Substitutions in an antibody Fv directed at a periplasmic divalent cation tolerance protein

The target was a bacterial periplasmic divalent cation tolerance protein: MSSPPPLRLLFSTCPDPASAARIAQVLVEERLAACVSRLPGVHATYRWQDVVEQAEEVLLLIKTAADRIPALQQRLCELHPFDLPELIELEVAGGLPAYLQWVYAETREEP

The starting Fv, numbered sequentially along each chain, was: VH: QVQLQQSGPELEKPGASVKISCKASGYNFGNSSMNWVKQSHGKSLEWIGLIYIFIDSISYNQKFRGKATLTVDKSSSTAYMDLLSLTSEDSAVYFCARKSEDHRGFAYWGSGTPVTVSS VL: DIELTQSPAIMSASPGEKVTMTCSASSSLFDIHWYQQKSGTSPKRWIYDTSKLASGVPGRFSGSGSGNSYSLTISSVEAEDDATYYCQQWDKPPYTFGSGTKVEIK

Backbone model:
Amino acid sequence: MSSPPPLRLLFSTCPDPASAARIAQVLVEERLAACVSRLPGVHATYRWQDVVEQAEEVLLLIKTAADRIPALQQRLCELHPFDLPELIELEVAGGLPAYLQWVYAETREEP
Amino acid sequence: QVQLQQSGPELEKPGASVKISCKASGYNFGNSSMNWVKQSHGKSLEWIGLIYIFIDSISYNQKFRGKATLTVDKSSSTAYMDLLSLTSEDSAVYFCARKSEDHRGFAYWGSGTPVTVSS
Amino acid sequence: DIELTQSPAIMSASPGEKVTMTCSASSSLFDIHWYQQKSGTSPKRWIYDTSKLASGVPGRFSGSGSGNSYSLTISSVEAEDDATYYCQQWDKPPYTFGSGTKVEIK
Repeated sequence: MSSPPPLRLLFSTCPDPASAARIAQVLVEERLAACVSRLPGVHATYRWQDVVEQAEEVLLLIKTAADRIPALQQRLCELHPFDLPELIELEVAGGLPAYLQWVYAETREEP
Repeated sequence: QVQLQQSGPELEKPGASVKISCKASGYNFGNSSMNWVKQSHGKSLEWIGLIYIFIDSISYNQKFRGKATLTVDKSSSTAYMDLLSLTSEDSAVYFCARKSEDHRGFAYWGSGTPVTVSS
Repeated sequence: DIELTQSPAIMSASPGEKVTMTCSASSSLFDIHWYQQKSGTSPKRWIYDTSKLASGVPGRFSGSGSGNSYSLTISSVEAEDDATYYCQQWDKPPYTFGSGTKVEIK
């Protein structure tokens, strides 16, 4: 029996709740993520073309396995309204073993 | 001002290949994607594929795998499509197309490149 | 592949008439996008995300629908609306188009 791949937590942001909901739905349905949490009320401050700007966004917290990320990245680009979407990857150092196993199991490609 | 300038009409023989260009201006080409669409005379539009320039990733419509090859030259902000082993069924107008920065759907279209394959 | 069926293929209308065309999908979609194409020109994005008008599109155009059934309506057609209208899905590649609805203004 091979060891399961490492797990990852990903951050992405959407400009509106509808986009966030669409992306979350598809990523879970297609087993690219086990869970996508959507956090509204995010206020971003950033520099764009030498101007400091503000935007209200929805944060996506995406729980998945490392071996799914190339496909997830591709699918996110397909679904996301932005030309260059945010996607930041963090390693999962540990957690409740049953929960981590659930994340792995729910991100396997179905035959 | 976003512009997509395509190469001119092509007349080719069956079995030949053709390379179509799409020169982009007015936006950050390297942080975007480029799509290609076929329109046969009097028929609907068919999505051929796209290249995500910022991650060097290509997605093809399975129907066009082995027929079309998508490439880019970042230094000239130019996307290319090669059509291989031409047949009369490849006679069409070919468009490059791009979504807007912040919305889905093809906001920007090239003027189209007619390709005619003689019988 | 997700198939999009547009109806009717061709319609005629007189200036001032209301026209409605449909786009039916083989799978439930989140949104549909519409393009207008006049003879000899490139398509133009017309309606995106089902109901949002692209910049410069007259207010007489509207889009609606959900799931498997979508429509484009022109509340009072004008001569400049003589064109072919295509729907497109962006839920899953290949990003398929409908076969088009040709609107002819008498």

All structures and changes in binding described here were computed, not measured.

The first design changed light tyrosine 95 to serine, and predicted affinity stayed about the same. In CDR-L3, the tyrosine had rested against target Glu78, whereas serine found no stable partner. Light Pro93 shifted its contact from target Glu78 to Arg75. The ring apparently contributed little in this setting, and the starting Fv remained the template for further substitutions.

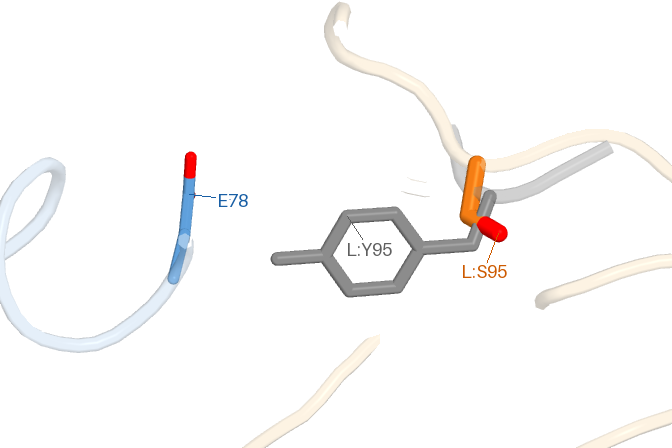
Light tyrosine 95 to serine beside target Glu78, with the old side chain in gray, the new one in orange and target residues in blue. Throughout, dashed lines are the polar contacts of just the one model drawn; the text follows the consensus of the predictions, so the two can differ.

Changing heavy lysine 99 to leucine was predicted to weaken binding greatly. This CDR-H3 lysine had donated a hydrogen bond to the backbone of Pro81, in a target loop. A leucine side chain cannot make that bond, which may explain the loss, although the variant could not be placed reliably on the target.

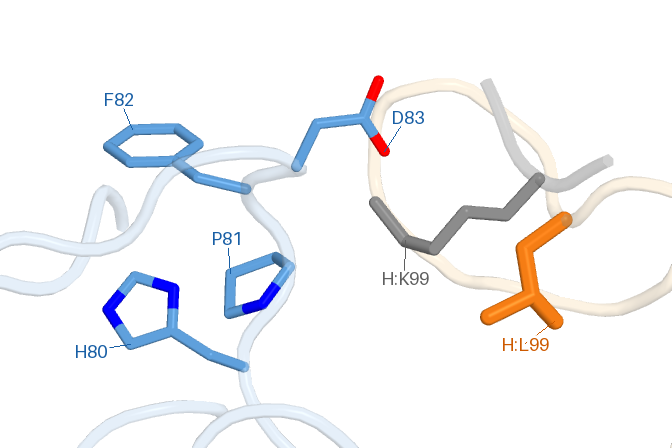
Heavy lysine 99 to leucine, with target His80, Pro81, Phe82 and Asp83.

Heavy tyrosine 52 to arginine, combined with light tyrosine 95 to lysine, left predicted binding essentially unchanged. Heavy Tyr52, in CDR-H2, had lain against Gln74 and Cys77 of a target helix, while arginine only grazed these residues and Glu78. Light Lys95 held no lasting contact, and heavy Ser57 lost its hydrogen bond to target Gln74. Neither positive charge formed a salt bridge with target Glu78, and the pair was not kept.

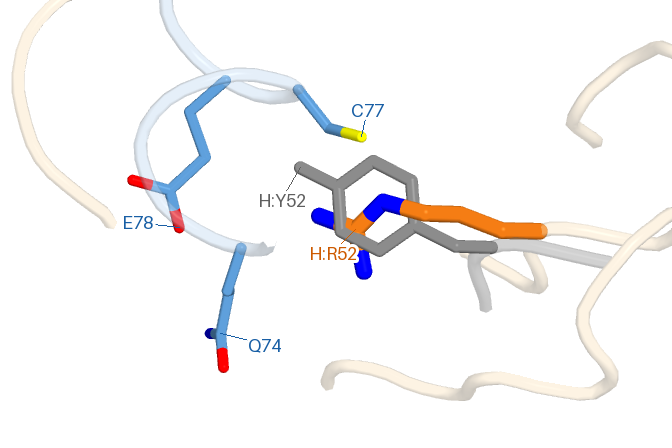
Heavy tyrosine 52 to arginine, with target Gln74, Cys77 and Glu78.

With heavy lysine 99 changed to asparagine, predicted affinity fell, and the binding geometry was again uncertain. Asparagine can donate hydrogen bonds, but it is shorter than lysine and uncharged. Together with the leucine result, this suggested that reach or positive charge mattered near target Pro81.

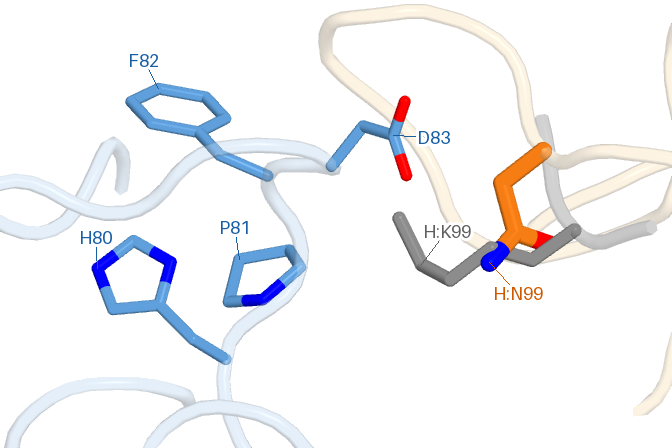
Heavy lysine 99 to asparagine, with target residues His80 through Asp83.

The next design paired heavy serine 57 to histidine with light phenylalanine 30 to glutamate, and predicted affinity dropped sharply. The CDR-H2 serine had hydrogen-bonded to target Gln74, and the CDR-L1 phenylalanine had covered Arg22, Gln25 and Val26 on another target helix. No dependable model of the complex emerged, and the loss could not be assigned to either substitution.

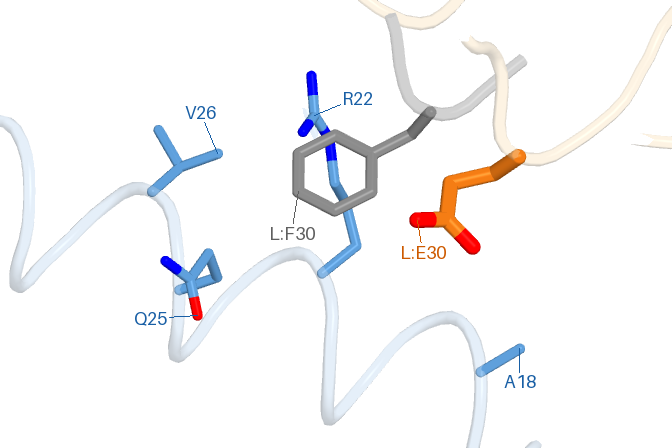
Light phenylalanine 30 to glutamate, with target Ala18, Arg22, Gln25 and Val26.

Heavy aspartate 102 to phenylalanine made little difference to predicted binding. Both side chains at this CDR-H3 position lay against target Phe82, while light Asp31 lost its salt bridge with target Arg22 in the variant. Pairing two aromatic rings brought no net benefit, so the template was unchanged.

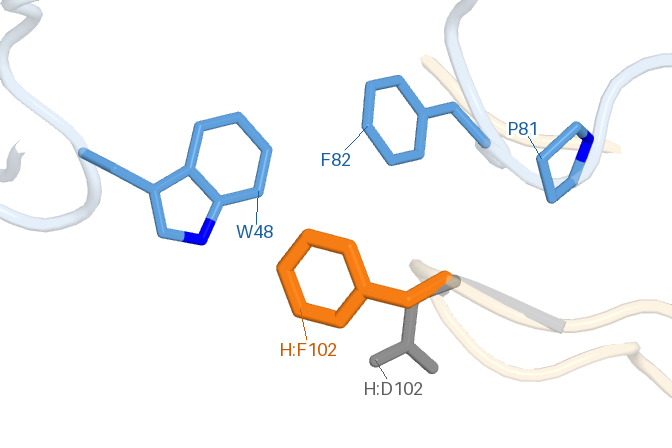
Heavy aspartate 102 to phenylalanine, with target Trp48, Pro81 and Phe82.

A large fall in predicted affinity followed the change of light phenylalanine 30 to valine. Valine is hydrophobic too, but probably too small to span target Arg22, Gln25 and Val26 as the ring had. This remained an inference, since the variant's position on the target was unresolved.

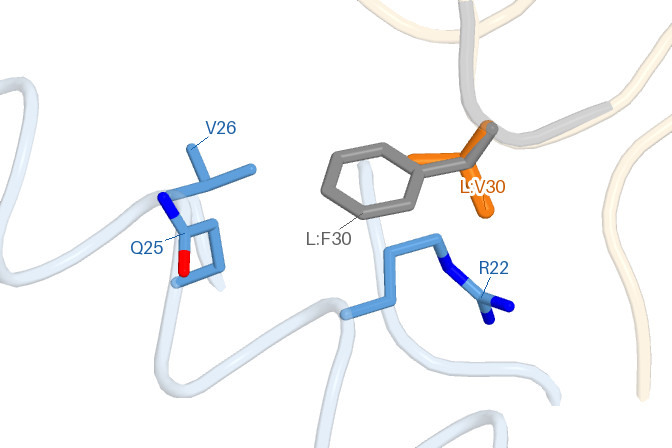
Light phenylalanine 30 to valine, laid onto the template's pose, with target Arg22, Gln25 and Val26.

Heavy tyrosine 52 to phenylalanine, together with heavy isoleucine 55 to leucine, was predicted to strengthen binding greatly. Phe52 kept the contacts with target Gln74 and Cys77 and added Glu78. Leu55, also in CDR-H2, only brushed target Gln73 and Cys77, where isoleucine had sat firmly against Gln73. New hydrogen bonds joined light Tyr95 to target Arg75 and Glu78, and heavy Arg104 to the backbone of target Leu79. Heavy Arg104 and light Pro93 lost their packing with target Arg22 and Glu78, respectively. Removing the hydroxyl may have let the helix settle more favorably, but neither substitution was tested alone. This design became the template.

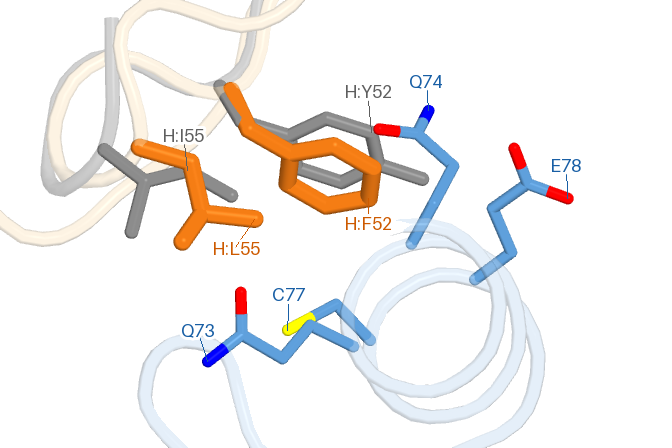
Heavy tyrosine 52 to phenylalanine and isoleucine 55 to leucine, with target Gln73, Gln74, Cys77 and Glu78.

Predicted affinity fell when heavy serine 32 and heavy serine 59 were both changed to asparagine. The serines, in CDR-H1 and CDR-H2, had made only marginal contact. Asn32 now lay against target Asp83 and hydrogen-bonded to it, and Asn59 bonded to target Glu78, while heavy Glu101 lost contact with target Trp48. The added bonds did not explain the decline, though burying polar groups can cost more than their bonds return.

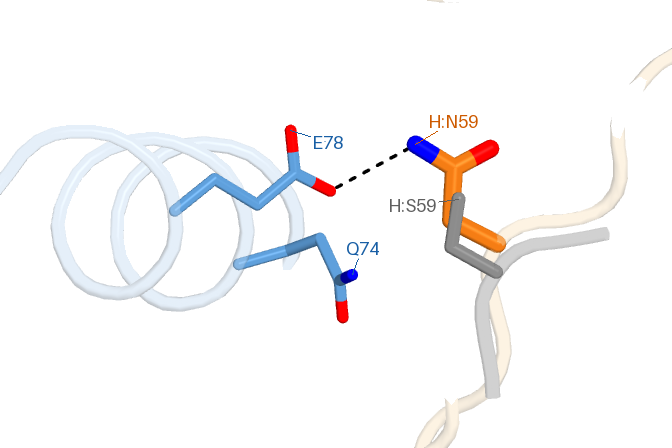
Heavy serine 59 to asparagine, with target Gln74 and Glu78.

Changing heavy phenylalanine 52 to isoleucine raised predicted affinity. Isoleucine retained target Gln74 and Cys77 but gave up Glu78, which heavy Leu50 now contacted. Heavy Arg104 regained contact with target Arg22 and lost its bond to Leu79, and light Phe30 lost contact with target Val26. A compact, branched hydrophobic residue appeared to suit this helix face better than a ring. Ile52 was carried into the template.

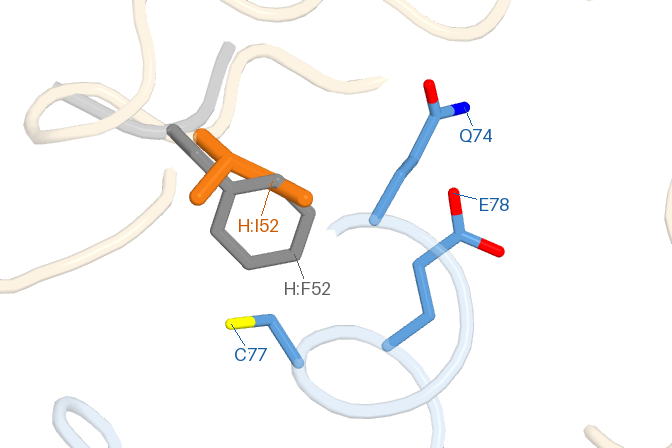
Heavy phenylalanine 52 to isoleucine, with target Gln74, Cys77 and Glu78.

Shortening heavy isoleucine 52 to valine had no clear effect on predicted binding. Valine still met target Cys77 but no longer reached Gln74, and heavy Ser59 gained a hydrogen bond to target Glu78. These changes may have offset each other. The template kept isoleucine.

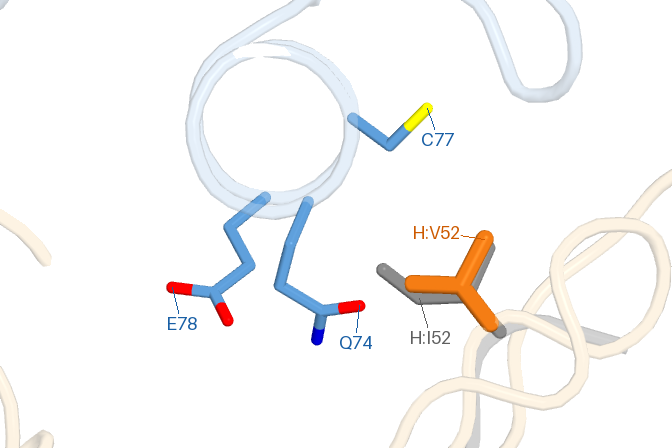
Heavy isoleucine 52 to valine, with target Gln74, Cys77 and Glu78.

Light phenylalanine 30 to glutamate, now made alone, was predicted to weaken binding. The ring had contacted target Arg22 and Gln25, whereas glutamate touched only Arg22 and formed no salt bridge with it. Light Asp91 gained contact with that arginine as heavy Arg104 moved away from it. As with valine, the broad surface of the ring seemed hard to replace, even with a complementary charge.

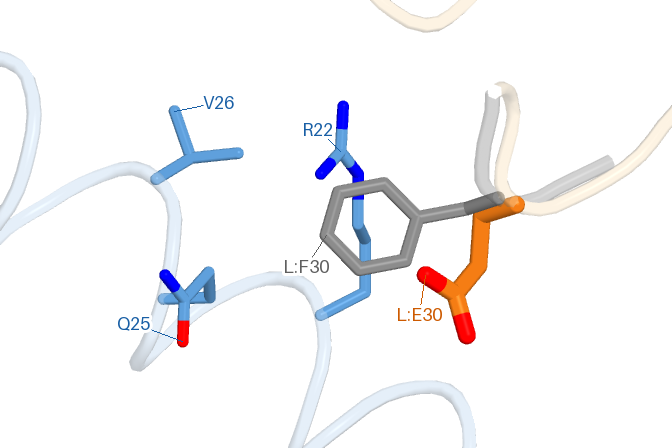
Light phenylalanine 30 to glutamate, with target Arg22, Gln25 and Val26.

Predicted affinity held steady on changing heavy leucine 50 to isoleucine. Both isomers at this CDR-H2 position rested against target Glu78, so the branching pattern seemed unimportant. Leucine was retained.

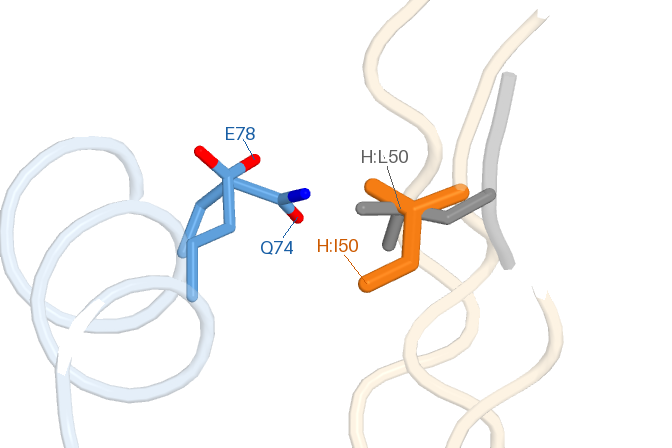
Heavy leucine 50 to isoleucine, with target Gln74 and Glu78.

Heavy leucine 55 to serine, made with heavy serine 100 to leucine, lowered predicted affinity steeply. Leu55 lay against target Gln73 in the template, and serine kept no consistent contact. In CDR-H3, Ser100 had skimmed target Pro81 and Asp83, while leucine skimmed only Pro81. Heavy Lys99 lost its bond to Pro81 and its salt bridge with Asp83, and heavy Glu101 lost its backbone bond to Asp83. New hydrogen bonds from heavy Lys99 to the target His80 backbone and from heavy Ser59 to target Glu78 evidently did not compensate. The bulkier residue may have distorted CDR-H3, but the two substitutions were not separated.

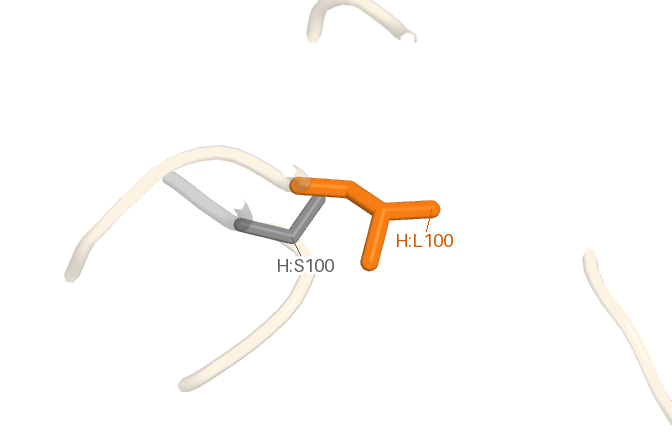
Heavy serine 100 to leucine, with no target residue near enough to be drawn.

The change of light tyrosine 95 to glutamate was predicted to weaken binding. The tyrosine now hydrogen-bonded to target Arg75 and Glu78 and lay against the latter, but glutamate engaged neither stably. Light Trp90 also lost its bond to the Glu78 backbone, while light Pro93 gained contact with Arg75. Serine had been tolerated before these tyrosine bonds formed, so the decline could reflect their loss, repulsion from target Glu78, or both.

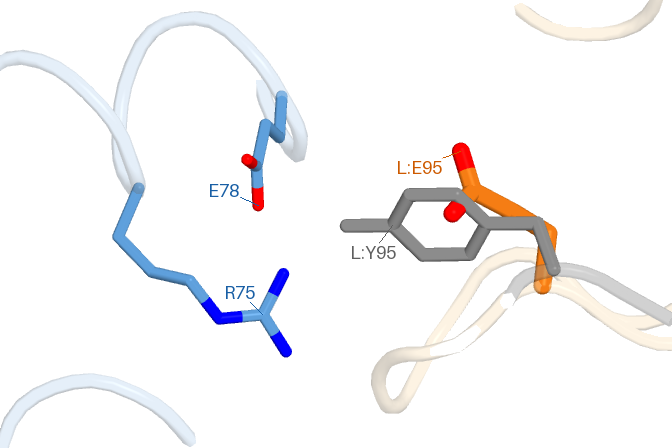
Light tyrosine 95 to glutamate, with target Arg75 and Glu78.

Heavy isoleucine 58 to asparagine left predicted affinity about level and was not adopted. Either residue made only glancing contact with target Gln74, consistent with a peripheral position in CDR-H2.

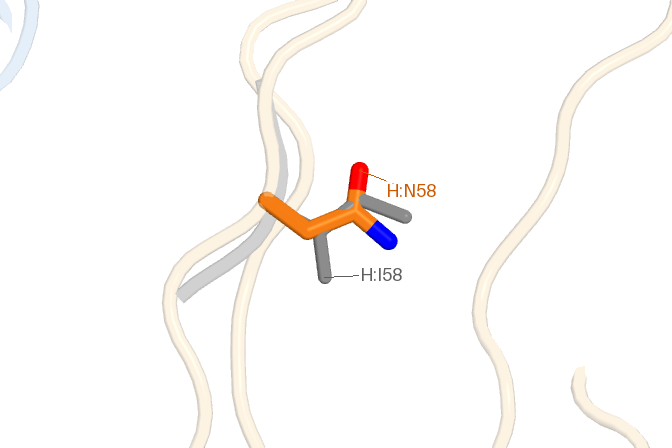
Heavy isoleucine 58 to asparagine, with no target residue within drawing range.

Changing heavy serine 32 to tyrosine was predicted to weaken binding severely. Where serine had scarcely reached target Asp83, tyrosine pressed against it and formed a hydrogen bond. However, heavy Arg98 lost its salt bridge with Asp83, heavy Lys99 its bond to target Pro81, and heavy Asn31 its contact with target Leu84. The large ring probably crowded the target loop away from these partners.

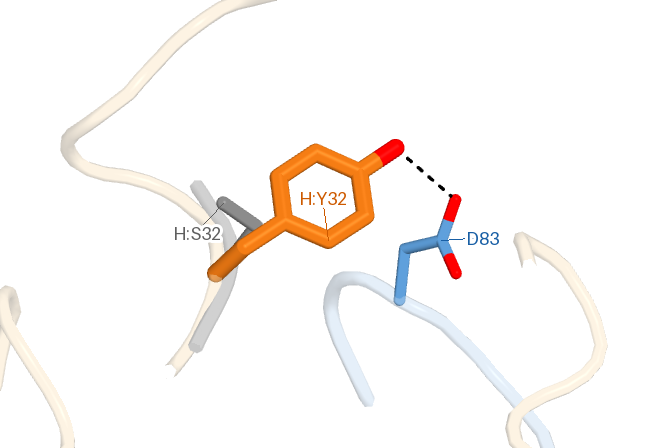
Heavy serine 32 to tyrosine, with target Asp83.

With heavy histidine 103 changed to glutamine, predicted affinity rose. Both residues made the same backbone-to-backbone hydrogen bond from CDR-H3 to target Pro81. Heavy Lys99 gained packing against Pro81, and light Phe30 recovered target Val26. The benefit therefore seemed indirect, perhaps because the more flexible side chain let neighboring residues settle. Gln103 was kept.

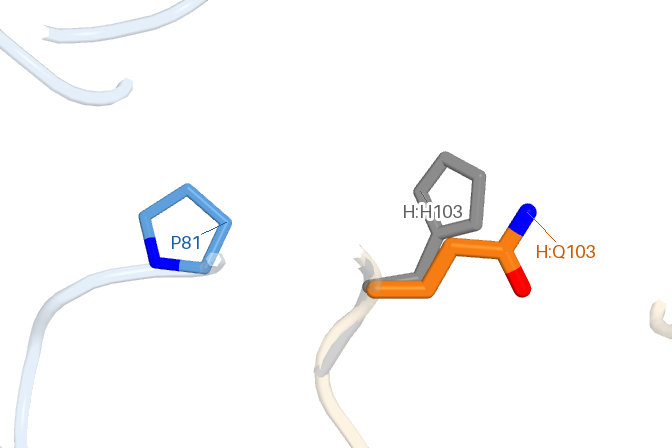
Heavy histidine 103 to glutamine, with target Pro81.

This design was the best overall, carrying heavy Ile52, Leu55 and Gln103 with the light chain unchanged. Its interface was modelled with confidence, and its predicted binding was much stronger than that of the starting Fv.

Its sequence was: VH: QVQLQQSGPELEKPGASVKISCKASGYNFGNSSMNWVKQSHGKSLEWIGLIIIFLDSISYNQKFRGKATLTVDKSSSTAYMDLLSLTSEDSAVYFCARKSEDQRGFAYWGSGTPVTVSS VL: DIELTQSPAIMSASPGEKVTMTCSASSSLFDIHWYQQKSGTSPKRWIYDTSKLASGVPGRFSGSGSGNSYSLTISSVEAEDDATYYCQQWDKPPYTFGSGTKVEIK

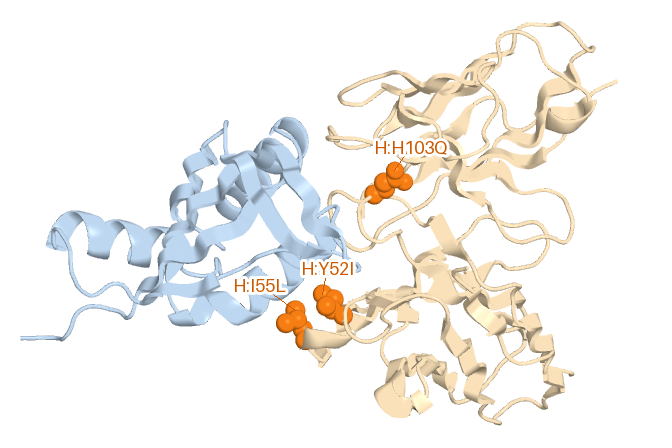
The final complex, with the target in pale blue, the Fv in pale orange and side chains that differ from the start as orange spheres.

Overall, the predictions favored a binder that held three parts of the target. At the Pro81 to Leu84 loop, they favored a long, positively charged heavy Lys99, with heavy Arg98 also pairing with Asp83 and backbone bonds from heavy Glu101 and Gln103. Along the Gln73 to Glu78 helix, they favored hydrophobic CDR-H2 residues, namely isoleucine or valine at heavy 52 and leucine or isoleucine at heavy 50, alongside Phe54 and Leu55, with light Tyr95 bonding to target Arg75 and Glu78. At Arg22, Gln25 and Val26, they favored the aromatic ring of light Phe30.

The predictions argued against replacing heavy Lys99 with shorter, neutral residues, placing valine or glutamate at light 30, or putting glutamate at light 95. Small serines appeared safest at heavy 32 and 100, although only tyrosine at 32 was tested alone. An added hydrogen bond was no guarantee of higher predicted affinity, particularly when it displaced existing contacts with the target loop.